Substitutions in a minibinder against a probable Fe(2+)-trafficking protein

Target, a probable Fe(2+)-trafficking protein from Myxococcota: MSERLVKCIKLGREAPGMDRPPFKGELGQRLYDNVSKEAWRQWLEHSKMLINEYRLDMTHPAHQKTWFAECEKYFFGEGSEVPKEFKPVGEGGEDQK

Starting binder, 63 residues: GDEEDEEEERRRIMIMFVRIIKRLRRRNGKDPRVRRRIRDIINMAFILLPEEDIDEFQELLNQ

The predicted pose of the binder on its target:
């Protein structure tokens, strides 16, 4: 048994999972179950840009909360969307907003 | 150049985490609310710092 595979919600395919949850709590466990090592690394790189753009100080509780909210949104979305797309095209107006 | 600037920035971030944690420990380290905040800050540092910096981070916390 060499490595645990997860169905990575971000990559859309099976890939090696993380060795342990990245942090405790429900979100950490959900990430462990659904996100690969590679997707997690992609998020960490993306989050550096968020920290810079929002000028977050990651030692402040409110800024930590923002980071965790953006993490959850990145992987699961509000509504974890599929794009359903808006598909190609959008149809329209209702998607053109 | 840019490599030196990035390494200095990375070290500065690590040092910022260490300074804030040590200050909290010194001022109110036995208060349960402060202990929870320290734990949250340490967890954030473990998430954000590169693996190669984790050992130095822990050493600095123990000084």
């Amino acid at each position: 048994m060499s490595e645990r595979l997860v169905k990575c919600i971000k990559l859309g395919r099976e890939a090696p999972g993380m060795d342990r949850p990245p942090f405790k709590g429900e979100l950490g466990q959900r990430l462990y179950d659904n996100v690969s090592k590679e997707a997690w690394r992609q998020w960490l790189e993306h989050s550096k840009m968020l920290i810079n753009e929002y000028r977050l100080d990651m030692t402040h509780p409110a800024h930590q909360k923002t980071w965790f909210a953006e993490c959850e949104k990145y992987f699961f979305g509000e509504g974890s969307e599929v794009p359903k797309e808006f598909k190609p095209v959008g149809e329209g107006g209702e998607d053109q907003k | 150049g840019d490599e030196e600037d990035e390494e200095e920035e990375r070290r500065r971030i690590m040092i910022m985490f260490v300074r804030i944690i040590k200050r909290l420990r010194r001022r109110n380290g036995k208060d349960p609310r402060v202990r929870r905040r320290i734990r949250d800050i340490i967890n954030m540092a473990f998430i954000l710092l590169p693996e190669e910096d984790i050992d130095e981070f822990q050493e600095l916390l123990n000084q």

The target site combines helical residues, including I51, P61, Q64, W67 and F68, with loop residues, including F23, D57, M58 and T59. All structures are computed, and each effect reflects a model's assessment of the interface rather than a measurement. Residues belong to the binder unless marked as the target's.

Step 1. Q: In helix 1, F17 rests on target M58 and T59. In helix 2, I41 meets target T59, and M44 meets target M58, Q64 and F68. Is F17Y+I41T+M44F a predicted upgrade over the starting design? A: No, it is a large downgrade, with no reliable pose. Lost nonpolar packing or crowding could be responsible, but the substitutions cannot be separated. The start remains the running best.

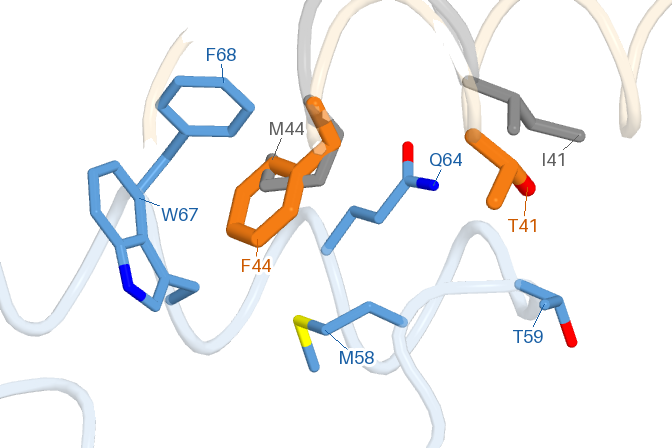
M44F and I41T, old side chains gray and new ones orange, with target M58, T59, Q64 and F68 in blue. Throughout, dashed lines are the polar contacts of just the one model drawn; a bond that most other predictions lack is treated as absent in the text.

Step 2. Q: M16, in helix 1, only grazes target T59. Does M16K improve the modelled fit? A: Yes, predicted binding improves, and the substitution is kept. K16 forms a salt bridge with target D57, probably turning a marginal position into a useful charge pair.

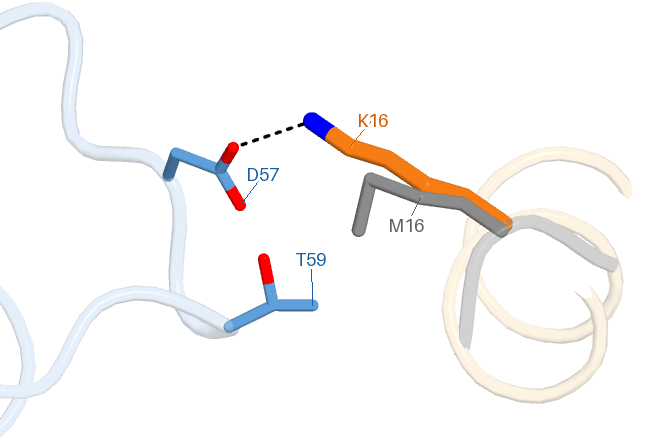
M16K beside target D57 and T59.

Step 3. Q: I20, in helix 1, lies against target T59, while D5 and N43 have no lasting contacts. Could D5A+I20K+N43Q weaken the predicted interaction? A: Unlikely; it should strengthen it, and all three join the running best. K20 still leans on target T59, Q43 reaches target F23, and A5 stays free. The added packing may help, though no substitution is isolated.

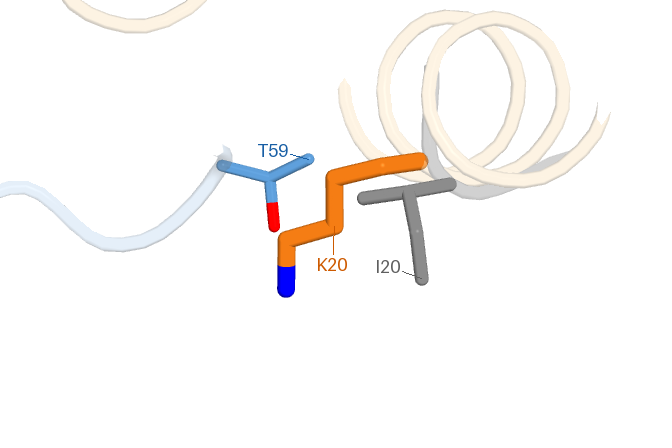
I20K beside target T59.

Step 4. Q: F17 covers target M58 and T59, D40 brushes target Q64, and I38 has no steady partner. Will F17M+I38V+D40N let the modelled binder engage more strongly? A: No, less strongly, by prediction. M17 retains target T59 but loses target M58, while V38 and N40 add nothing. The aromatic ring may span this loop better than a flexible chain.

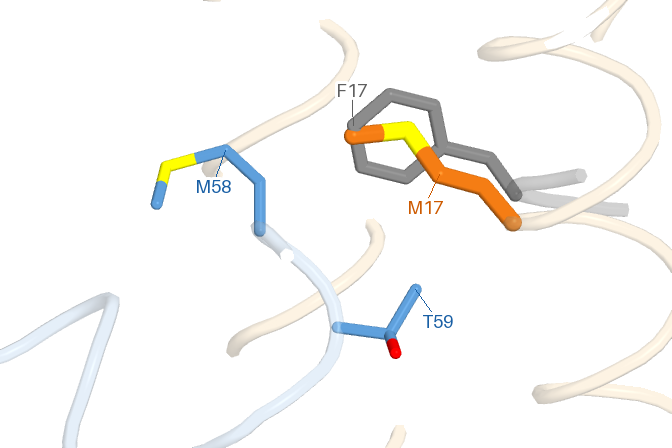
F17M beside target M58 and T59.

Step 5. Q: K20 touches target T59, Q43 target F23, and L48, in helix 2, target M58 and W67. Is K20R+Q43K+L48F an expected upgrade? A: No, predicted binding falls sharply. R20 gains a salt bridge to target D57 and a hydrogen bond to target T59, but K16 loses its bridge. K43 leaves target F23, F48 trades target M58 for target I51, and E6 approaches the like-charged target E45. The new bridge seems merely to replace the old while packing suffers.

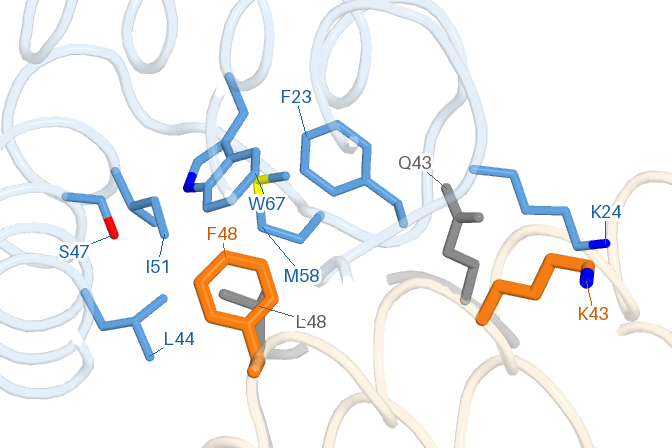
L48F and Q43K with target F23, I51, M58 and W67.

Step 6. Q: I47, in helix 2, nestles against target F23, W67 and F68, and L48 against target M58 and W67; R39 is unengaged. Does R39Q+I47F+L48V improve modelled complementarity? A: No, predicted binding worsens greatly, and the binder's placement becomes uncertain. Enlarging one side chain and shortening its neighbour may spoil the match to this nonpolar surface.

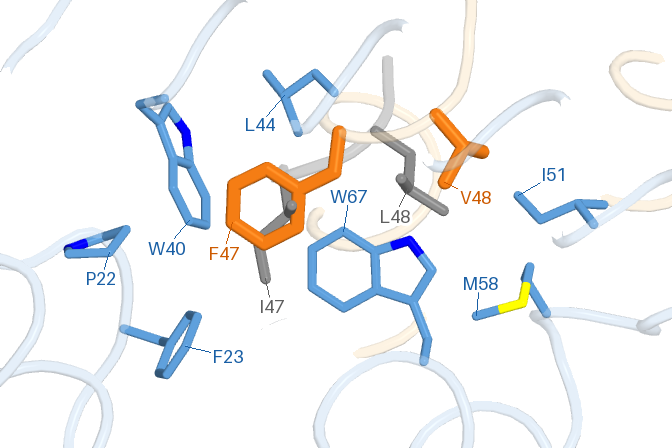
I47F and L48V with target F23, I51, M58 and W67.

Step 7. Q: K20 contacts target T59, Q43 contacts target F23, and R39 has no regular partner. Could K20Q+R39Y+Q43W weaken the computed interaction? A: Yes, it is predicted to weaken severely. No trustworthy pose emerges, so contacts cannot explain the loss.

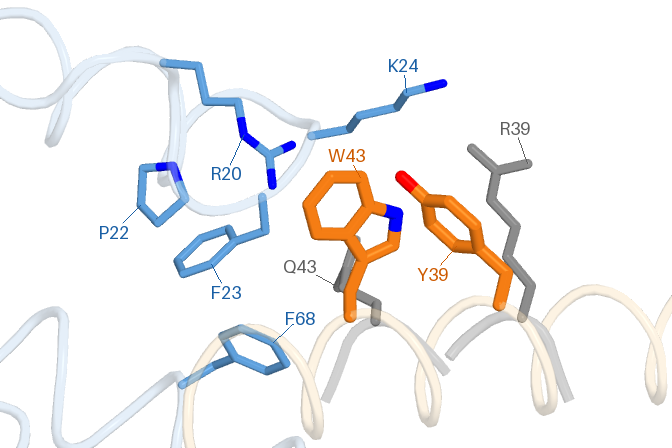
Q43W and R39Y with target P22, F23, K24 and F68.

Step 8. Q: K16 pairs with target D57, while the terminal G1 makes no steady contact. Will G1S+K16Y tighten the predicted engagement? A: Yes, the binder is expected to engage more strongly, and both substitutions are kept. Y16 hydrogen-bonds to target D57 and lies against target D57 and T59. Since S1 stays free, the likelier cause is tyrosine's combination of a polar tip and a broad ring.

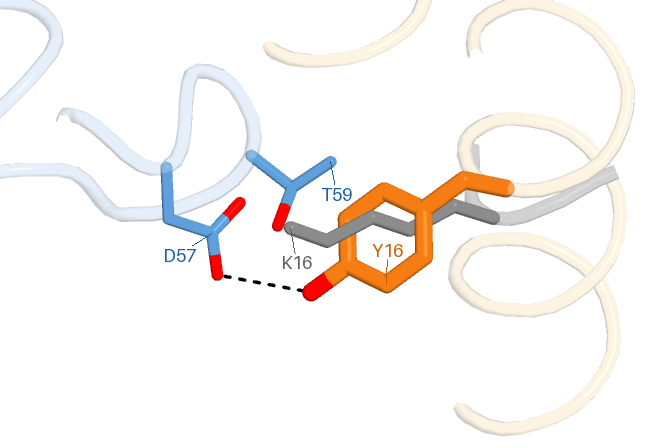
K16Y beside target D57 and T59.

Step 9. Q: Neither E6 nor I15, both in helix 1, consistently touches the target. Is E6D+I15F a predicted upgrade over the running best? A: No, it is a sideways move and is not kept. The replacements make no steady contacts either, which probably explains the similar result.

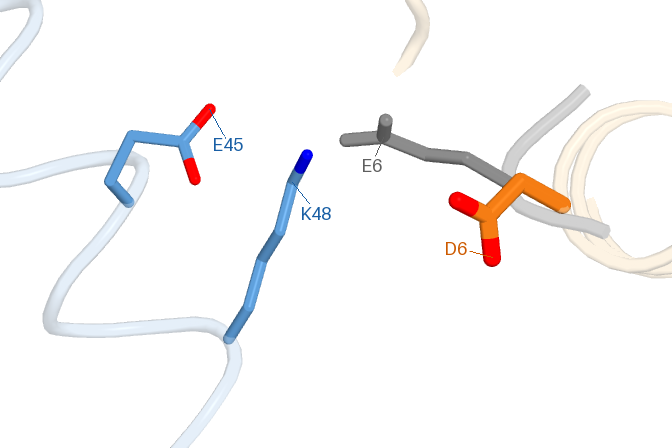
E6D with target E45 and K48.

Step 10. Q: I41 sits against target T59. Does I41N improve the modelled fit? A: No, predicted binding worsens. N41 keeps that contact and hydrogen-bonds to target Q64 and the backbone of target T59, but M44 loses a contact with target W67. The new bonds may not repay the cost of taking an amide out of water and loosening nearby packing.

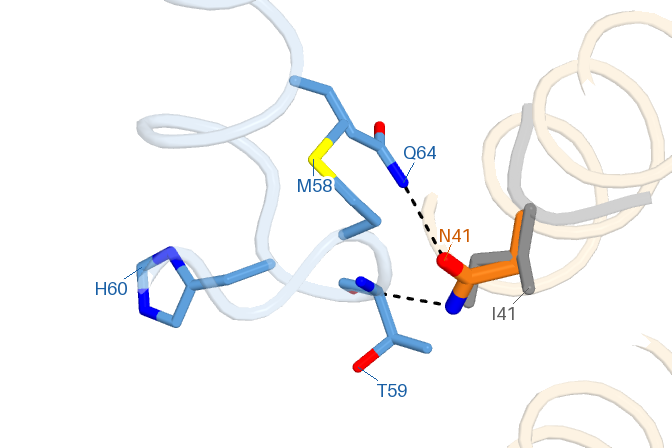
I41N with target M58, T59, H60 and Q64.

Step 11. Q: E9 in helix 1, P50 in a loop and Q58 in helix 3 all lack steady target contacts. Could E9A+P50K+Q58M weaken the predicted interaction? A: Yes, it likely weakens it greatly. The binder shifts: its K50 forms a salt bridge with target D19, and its M58 meets target M58, Q64, W67 and F68, with a backbone hydrogen bond to target Q64. R37 leaves target P61. The new methionine may compete for the surface that M44 uses, favoring a poorer arrangement.

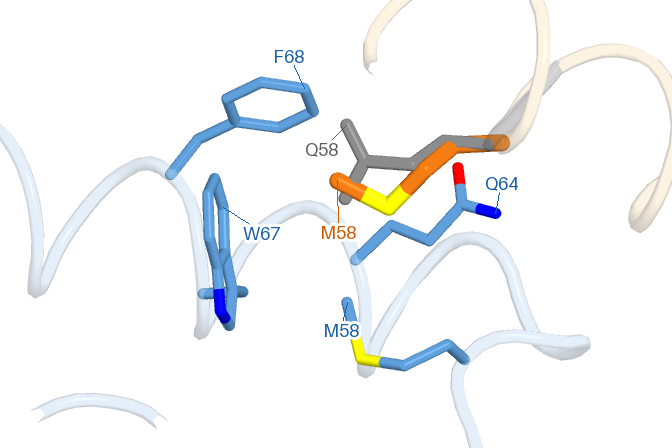
Q58M, with the old binder overlaid on the new pose, beside target M58, Q64, W67 and F68.

Step 12. Q: I47 touches target F23, W67 and F68, and L48 now touches target I51, M58 and W67. Will I47A+L48M let the modelled binder engage more strongly? A: No, much less strongly, by prediction. A47 retains only target W67, and M48 loses target I51. Alanine is probably too short to span the aromatic patch, though M48 may share the blame.

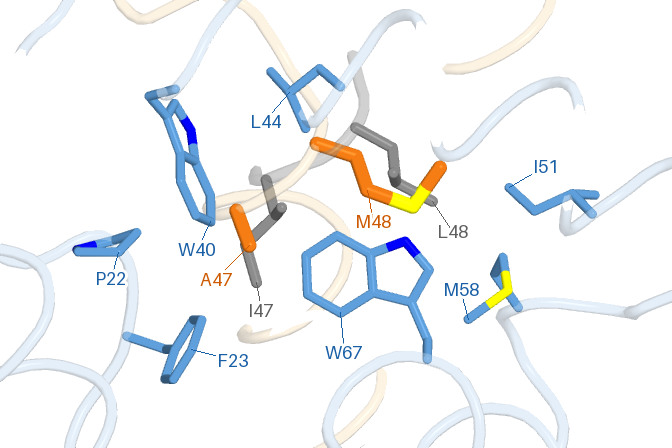
I47A and L48M with target F23, I51, M58 and W67.

Step 13. Q: R37, in helix 2, rests on target P61, and L48 on target I51, M58 and W67. Is R37F+L48M an expected upgrade? A: No, it is a steep predicted downgrade without a dependable pose. L48M also appears in step 12, suggesting that leucine's branched shape matters, but R37F could contribute.

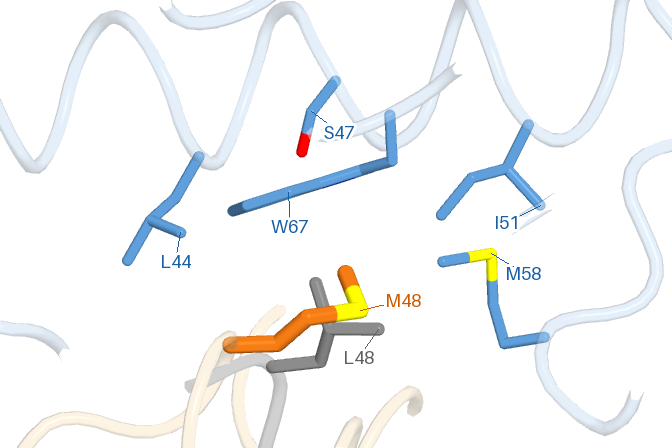
L48M with target I51, M58 and W67.

Step 14. Q: Y16 hydrogen-bonds to target D57, while I47 and L48 cover the patch around target W67. Does Y16F+I47E+L48Y improve modelled complementarity? A: No, predicted binding is far worse, and the binder cannot be placed confidently. Putting a charge among aromatic rings is a plausible cause, as are the lost hydroxyl at 16 and the extra bulk at 48.

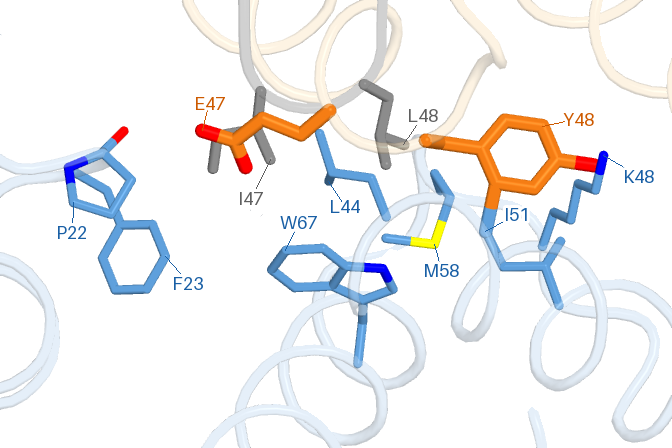
I47E and L48Y with target F23, I51, M58 and W67.

Step 15. Q: Y16 engages target D57 and T59, D40 skims target Q64, and E6 is free. Could E6K+Y16D+D40E weaken the computed interaction? A: Yes, a large loss is predicted. D16 has no steady contact, and K6 and E40 gain none. K20 picks up a salt bridge to target D57, apparently too little compensation. Aspartate lacks the ring and may be repelled by that same target residue.

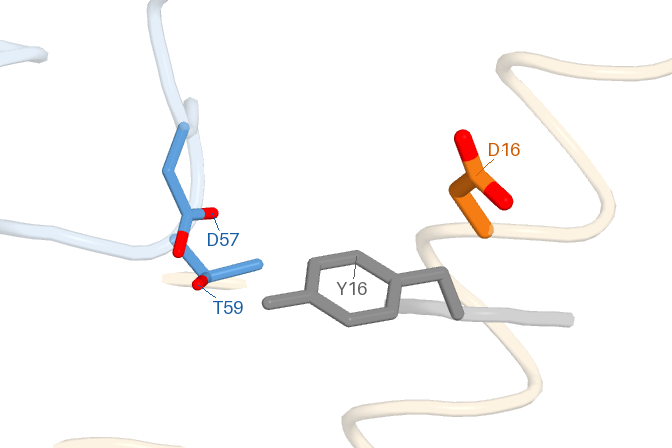
Y16D beside target D57 and T59.

Step 16. Q: M44 reaches across target M58, Q64, W67 and F68. Will M44T strengthen the predicted engagement? A: No, the binder is expected to engage less strongly. T44 keeps target M58 and hydrogen-bonds to target Q64, but loses target W67 and F68. Threonine seems too short to reach those rings.

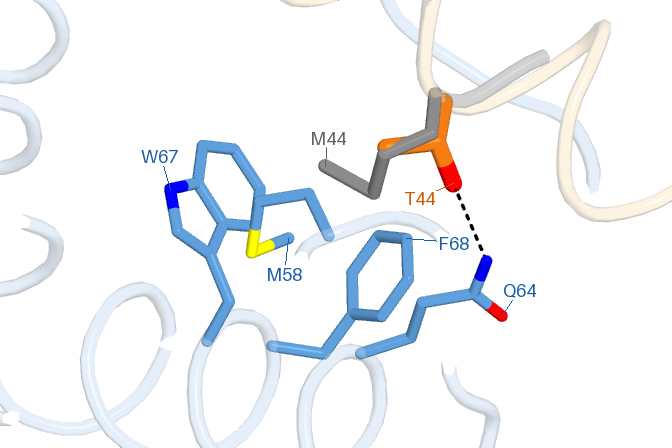
M44T with target M58, Q64, W67 and F68.

The overall best comes from step 8. It carries G1S+D5A+M16Y+I20K+N43Q, has a confidently modelled interface, and is predicted to bind far better than the start.

Final binder: SDEEAEEEERRRIMIYFVRKIKRLRRRNGKDPRVRRRIRDIIQMAFILLPEEDIDEFQELLNQ

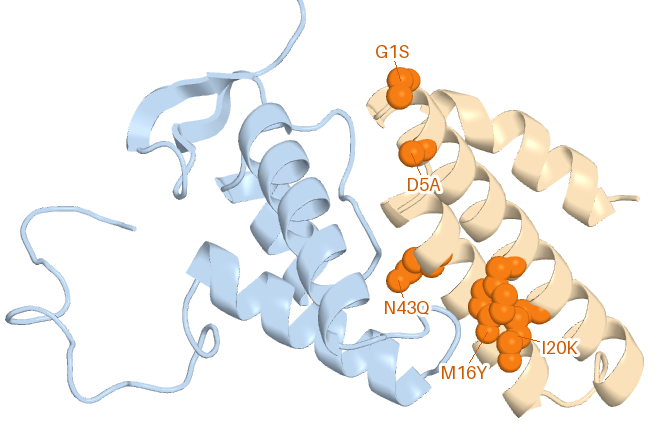
The final complex, with the target pale blue, the binder pale orange and side chains that differ from the start as orange spheres.

The predictions favor a nonpolar face on helix 2, with M44, I47 and L48 covering target F23, I51, M58, W67 and F68. Single substitutions support long methionine over threonine at 44 and isoleucine over asparagine at 41. Isoleucine at 47 and leucine at 48 also look preferred, though that evidence comes from combined substitutions.

At the target's D57 to T59 loop, the predictions favor tyrosine at 16, which both packs and hydrogen-bonds, with lysine next best and an aromatic F17 alongside. K20, R37 and Q43 add contacts with target T59, P61 and F23, respectively, whose individual worth is unresolved. The predictions argue against acidic residues at 16 or 47, resizing the nonpolar side chains, and giving up packing to gain a hydrogen bond or salt bridge.